# Side-chain changes in a minibinder against a nucleoside diphosphate kinase regulator

The lone tryptophan of the target, the nucleoside diphosphate kinase regulator from Burkholderiales, lay on a strand in a site it shared with aliphatic residues, prolines and scattered charges. Changes to a 72-residue minibinder were tried in successive rounds, each on the baseline, the best design up to that point. All structures and outcomes were computed predictions, untested by experiment.

Target sequence: MNHITNSFRVLNELDHVRIDRLLSRKGQAGDTLNELLDDADIVPPRQVPGDVVTMYTRVIVLDLADGAQRTLTLCYPEDADASAGFVSVLSPIGTALLGRRAGEETQWTTPTGAVQRLRIVELLFQPEASGDYTR

Starting binder: MDYFREDLTEEEIEEVLREIFRRLLEDFRRGRSSDEWERILRRLMERRRGSLRFWLMYNELKMRLEEEMRRQ

The predicted pose of the binder on its target:
């Protein structure tokens, strides 16, 4: 059974505030990330479940289109580096990952209109689970 | 360079993508039409549509291009 399209996203309070500020400055994040921020469960950092993809979480994802697994780290734009697997939260792929949990599927749409699906396989590092609540 | 060779490695595809975005930025800065490079990019996107690694690089380069265009 596929559960990913029906679950709320979970964000810690700091990430929510910081992303909201980023979107106000950029004006370009499109409706998907704004909708995510409006709909997400916002929790204190100490209450974030350990299986949630937060900012600077390192995660293994499975691309359901080609079967490849990759290690990604979700980050703010200034740290983006696709060759190192650092994916900006403002990118479609980063937006698709933010606030999802291990085991969930998520999706994003390519510029050509095709829907791409990812599965979040496991988290290798989550700042909150490691005691870093300030990032 | 043949951007559509079947035997390009993932590293070579990334190099091709970087070159395309560099050319798009050059055309923008010089006020030239970008139609040729946009057609090349669309063909590459179609051939690589199932590659997450390709889309990660594409998204980063697209964001950098947009930022550079705003600085103009």
């Amino acid at each position: 059974m596929n559960h990913i399209t029906n679950s709320f996203r979970v964000l810690n309070e700091l990430d929510h505030v910081r992303i909201d500020r980023l979107l106000s400055r950029k004006g370009q994040a499109g409706d998907t990330l704004n909708e995510l921020l409006d709909d997400a469960d916002i929790v204190p950092p100490r209450q974030v479940p350990g299986d949630v993809v937060t900012m600077y979480t390192r995660v293994i994802v499975l691309d359901l289109a080609d079967g490849a697994q990759r290690t990604l780290t979700l980050c703010y734009p200034e740290d983006a580096d696709a060759s190192a697997g650092f994916v900006s939260v403002l990118s479609p792929i980063g937006t698709a990952l933010l606030g999802r949990r291990a085991g969930e599927e998520t999706q994003w749409t390519t510029p050509t209109g095709a829907v791409q699906r990812l599965r979040i396989v496991e988290l290798l590092f989550q700042p909150e689970a490691s005691g870093d609540y300030t990032r | 360079m043949d951007y559509f060779r079947e035997d390009l490695t993932e590293e070579e595809i990334e190099e091709v993508l970087r070159e395309i975005f560099r050319r798009l930025l050059e055309d923008f800065r010089r006020g030239r039409s970008s139609d040729e490079w946009e057609r090349i990019l669309r063909r590459l996107m179609e051939r690589r549509r199932g590659s997450l690694r390709f889309w990660l690089m594409y998204n980063e380069l697209k964001m950098r291009l947009e930022e550079e265009m705003r600085r103009q």

The starting binder engaged mainly through helix 3, with its W55 against the target's tryptophan, W108.

## 1. G50R

The predicted verdict on G50R was improved binding. In the binder loop preceding helix 3, glycine had only grazed target D63, A65, D66 and Q116. Arginine hydrogen-bonded to the backbone of A65, plausibly anchoring the loop. Elsewhere, binder E14 replaced R18 in bonding to target S83, binder E60 reached target A80, and binder L52 lost its backbone hydrogen bond to target D63. The change was kept.

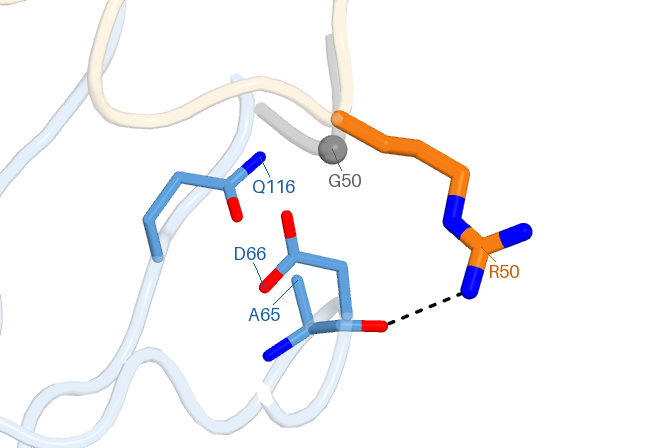
G50R near target A65, D66 and Q116, with the old side chain gray, the new one orange and target residues blue. Throughout, dashed lines are the polar contacts of just the one model drawn; only those that persist from model to model count as bonds in the text.

## 2. M63R

The M63R variant was predicted to bind the target far worse. This helix 3 methionine had rested against target L90 and S91; with arginine, the binder could not be placed reliably. A charge may have been poorly tolerated beside the leucine. Methionine stayed.

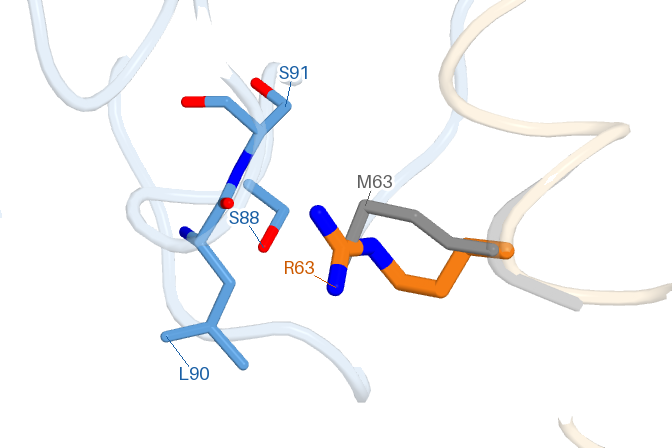
M63R with target S88, L90 and S91.

## 3. N59W

N59W was expected to strengthen the complex with the target. Asparagine, on helix 3, had met only target P92, whereas tryptophan spread across S91, P92 and P111. Proline rings offer nonpolar faces, which probably suited a hydrophobic partner better than a small amide. W59 joined R50 in the baseline.

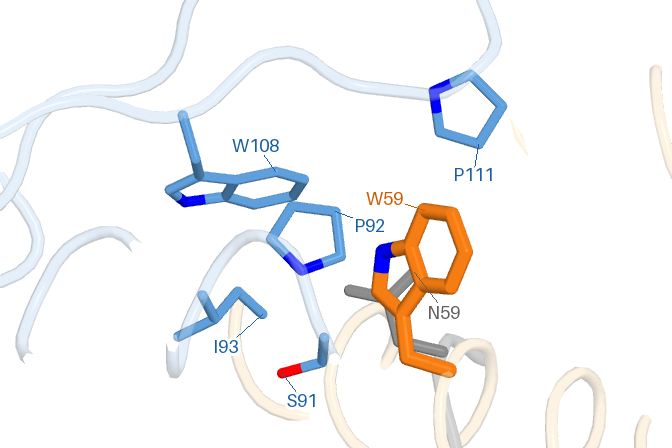
N59W among target S91, P92, I93, W108 and P111.

## 4. M63R

The bottom line on M63R, repeated with W59 present, was much poorer predicted binding. This time arginine lay against target P77, having left methionine's partners L90 and S91. The shift suggested that the guanidinium group could not substitute for a nonpolar chain on that loop. The change was discarded.

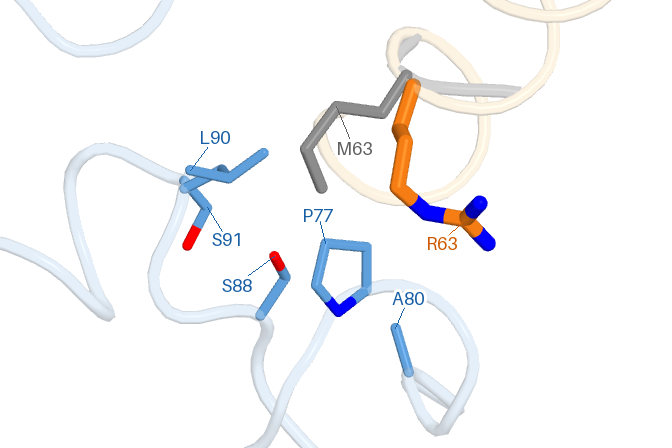
M63R with target P77, A80, S88, L90 and S91.

## 5. M63Q

The M63Q variant, set against the baseline, was modelled as a weaker binder. Glutamine merely brushed target K26, P77, S88 and L90 in place of methionine's packing on L90 and S91, and binder L56 lost touch with target L72. As glutamine is uncharged and similar in length, methionine's hydrophobicity seemed to matter. M63 was retained.

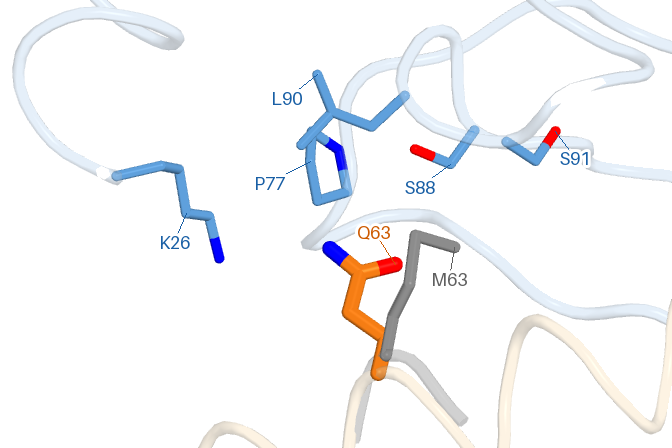
M63Q near target K26, P77, S88, L90 and S91.

## 6. W59L

W59L was computed to be roughly neutral for binding. Leucine lay on target P92 and I93, where tryptophan had covered S91, P92 and P111. Binder L52 regained its backbone bond to target D63, while binder M45 left target P111 and binder E67 lost a salt bridge to target K26. Either hydrophobic residue apparently served, and the baseline kept W59.

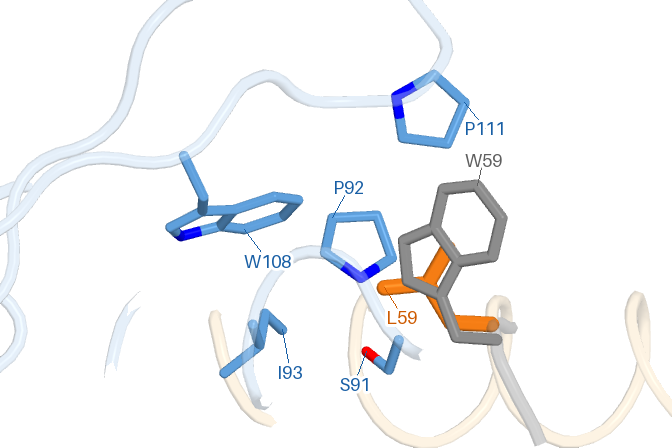
W59L among target S91, P92, I93, W108 and P111.

## 7. L52I

For L52I, the computed verdict was reduced binding. Leucine, early in helix 3, had nestled among target D63, R70, I93 and L118. Isoleucine kept only D63 and R70, suggesting that its earlier branch put the aliphatic partners out of reach. Binder L56 also lost target L72, though binder E60 moved away from the like charge of target D81. Leucine stayed.

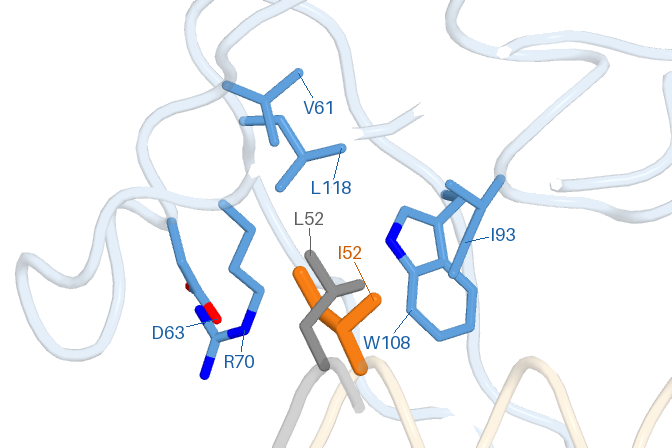
L52I with target D63, R70, I93 and L118.

## 8. M45A

The M45A variant bound the target worse in the prediction. From helix 2, methionine had reached target P111, but alanine made no lasting contact. A methyl group was presumably too short to cover the proline ring, and the change was dropped.

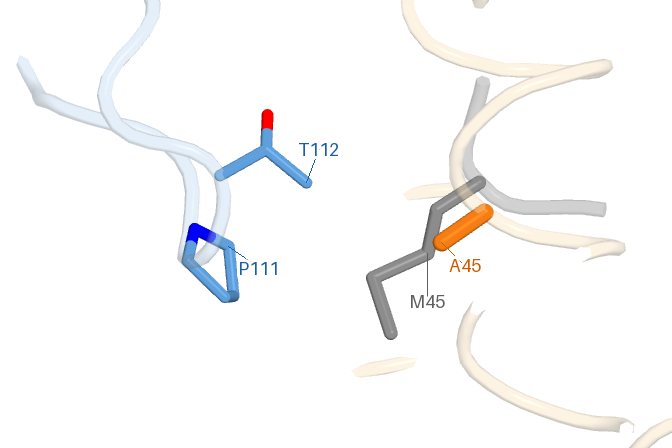
M45A beside target P111 and T112.

## 9. L52D

L52D was expected to weaken the complex greatly. No dependable arrangement emerged to replace leucine's contacts with target D63, R70, I93 and L118. Aspartate would have removed nonpolar surface and set a negative charge near D63, either of which could have contributed. The baseline stood.

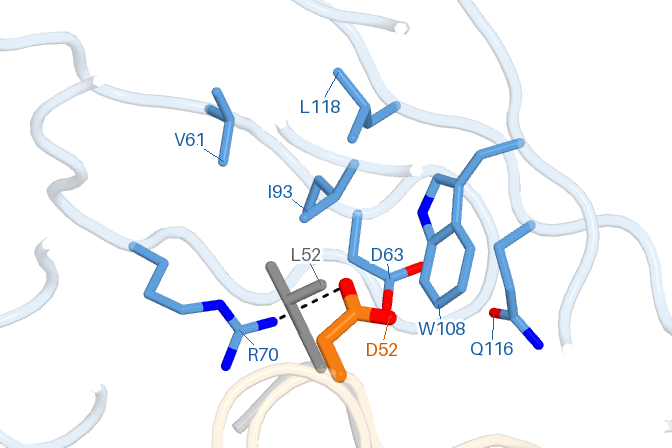
L52D among target V61, D63, R70, I93 and L118.

## 10. R64M

The bottom line on R64M was poorer modelled binding. On helix 3, arginine had only skimmed target A80, and methionine found no steady partner. Hydrogen bonds appeared from the backbone of binder L52 to target D63 and from binder R53 to the backbone of target A82, so the contacts did not explain the decline. R64 was retained.

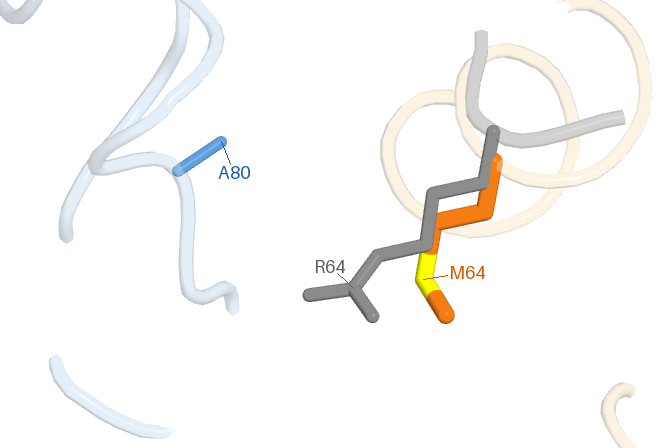
R64M near target A80.

## 11. E60M

Compared with the baseline, the E60M variant was a weaker predicted binder. This helix 3 glutamate had touched target A80 and hydrogen-bonded to the backbone of A82, despite the nearby negative charge of D81. Methionine lay against the same residues without that bond, which was apparently worth more than relief from the repulsion. Glutamate stayed.

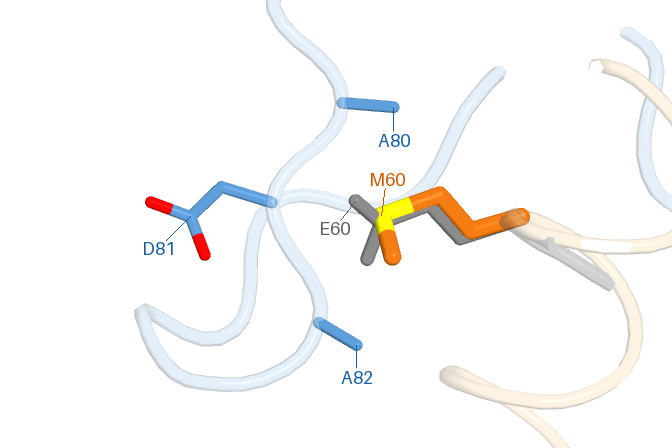
E60M beside target A80, D81 and A82.

## 12. W55F

W55F was predicted to be unfavorable for binding. From helix 3, both rings met target W108, T110 and P111. Binder R42 and E46 gained target T112, and binder L52 gained target W108, but binder L56 and W59 lost target L72 and P111, respectively. The smaller ring may have let the binder settle differently. It was not adopted.

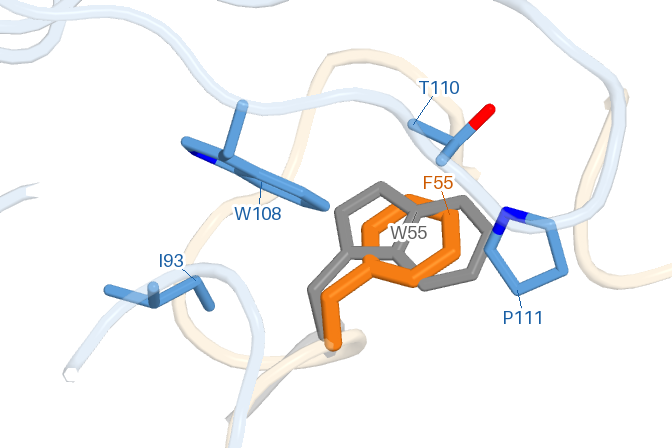
W55F with target I93, W108, T110 and P111.

## 13. R53F

The verdict on R53F was greatly improved predicted binding. The helix 3 arginine had scarcely reached target R70, a residue of like charge, whereas phenylalanine lay against both R70 and A82. An aromatic ring can pair favorably with arginine, so the change probably exchanged repulsion for packing. Binder E10 also formed a salt bridge with target R70, and binder W59 extended to target I93 and W108. F53 entered the baseline.

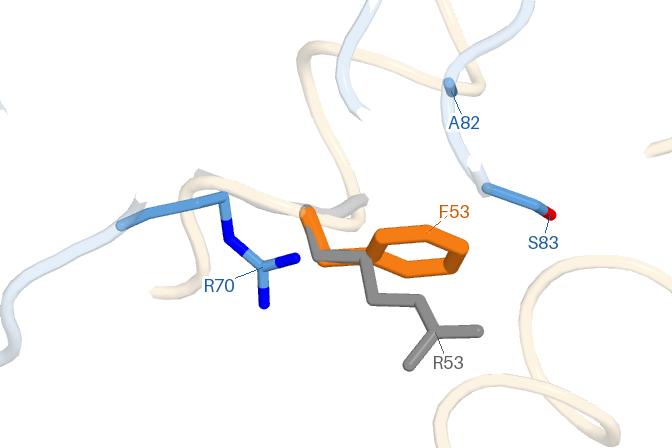
R53F near target R70, A82 and S83.

## 14. L56F

The L56F variant was modelled to bind far worse. Leucine, on helix 3, had fitted against target L72, V87 and I93. Phenylalanine kept these and added R70 and A82, but binder W59 lost target I93 and W108, and the salt bridge from binder E67 to target K26 broke. The bulkier ring may have propped the helix away. L56 remained.

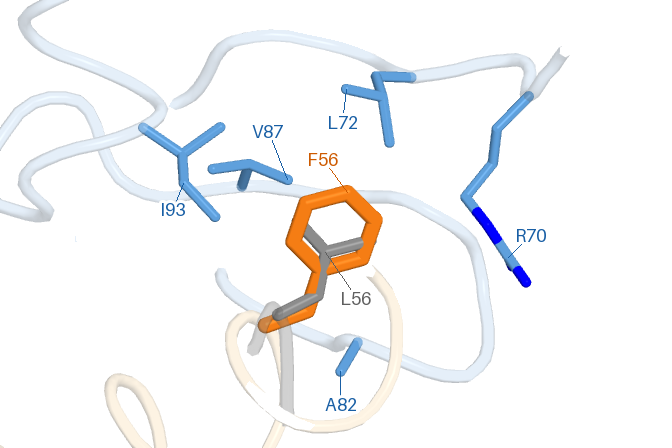
L56F among target R70, L72, A82, V87 and I93.

## 15. E60P

E60P was expected to weaken the complex severely. Proline kept neither glutamate's packing on target A80 and D81 nor its bond to the A82 backbone. Binder W59 lost target I93 and W108, although binder L52 picked up I93. Lacking an amide hydrogen, proline may also have distorted helix 3. The change was discarded.

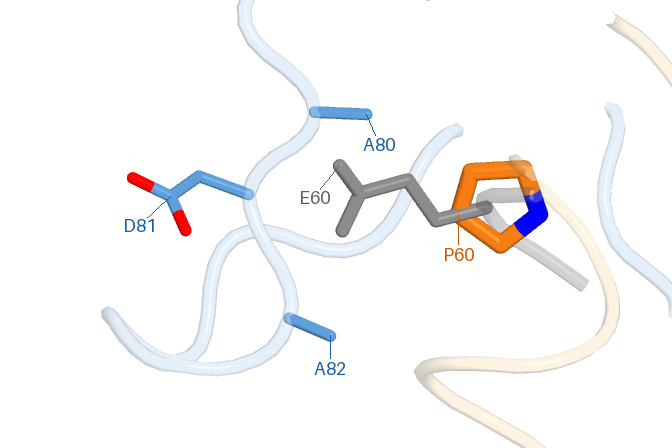
E60P beside target A80, D81 and A82.

## 16. L52W

For L52W, the bottom line was poorer computed binding. Tryptophan retained target D63, R70 and L118, added V61 and L72, and hydrogen-bonded to D63 in place of leucine's backbone bond. However, binder E10, E14 and R50 lost their polar links to target R70, S83 and A65, respectively. Accommodating the indole seemed to cost interactions elsewhere, and leucine stayed.

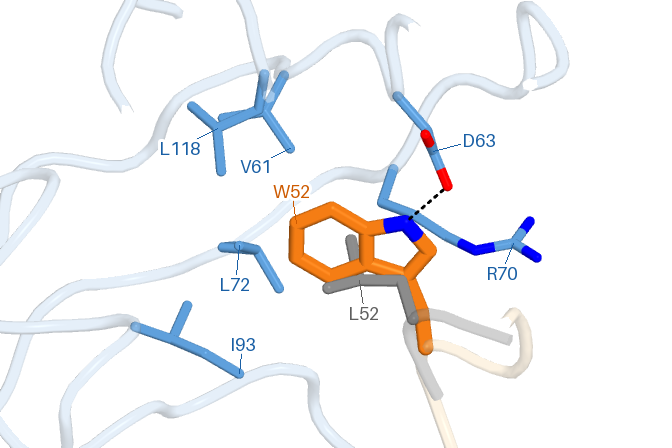
L52W with target V61, D63, R70, L72 and L118.

## 17. L56E

The L56E variant, set against the baseline, was predicted to be a weaker binder. Glutamate kept target V87 and I93 and hydrogen-bonded to S91, but lost L72. Binder L52 gained target I93, binder W59 traded target I93 and W108 for L90, and binder R50 lost its bond to target A65. The new hydrogen bond probably did not repay placing a charge among aliphatic residues. The change was dropped.

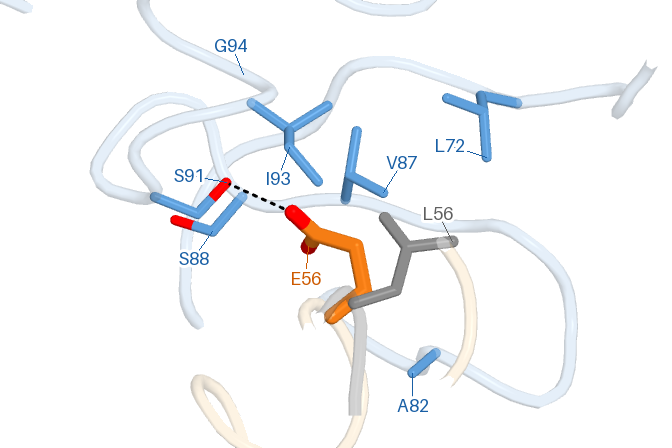
L56E among target L72, V87, S91 and I93.

## The final design and what the target favored

The best design carried G50R, N59W and R53F. It was predicted to bind far better than the start, with a confidently modelled interface.

Final binder: MDYFREDLTEEEIEEVLREIFRRLLEDFRRGRSSDEWERILRRLMERRRRSLFFWLMYWELKMRLEEEMRRQ

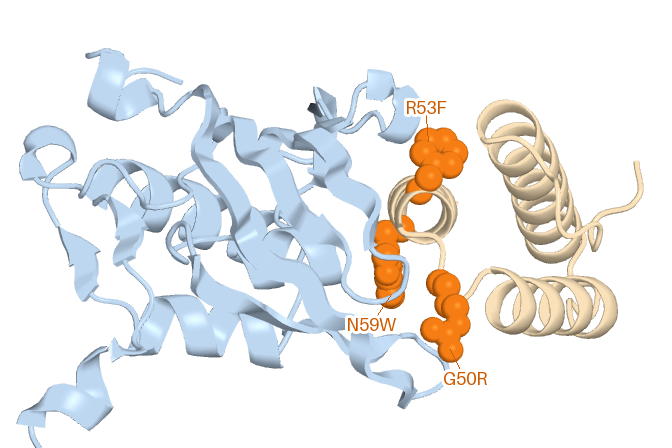
The final complex, with the target pale blue, the binder pale orange and side chains differing from the start as orange spheres.

The predictions favored a closely fitted hydrophobic face on binder helix 3. Leucine suited position 52, against target D63, R70 and L118, and position 56, against target L72, V87 and I93. Tryptophan was preferred at 55, beside target W108, and phenylalanine at 53, against target R70, gave the largest gain. Position 59 accepted tryptophan or leucine over target P92, while methionines at 63 and, on helix 2, at 45 covered the target loops around L90 and P111. Among polar residues, the predictions favored binder R50 and E60, both bonded to the target's backbone, and R64, for unclear reasons.

They disfavored acidic or bulky aromatic residues at binder positions 52 and 56, isoleucine at 52, polar residues at 63, smaller side chains at 45 and 55, and methionine or especially proline at 60. A side chain that touched more of the target did not necessarily improve predicted binding when other binder residues lost their own contacts.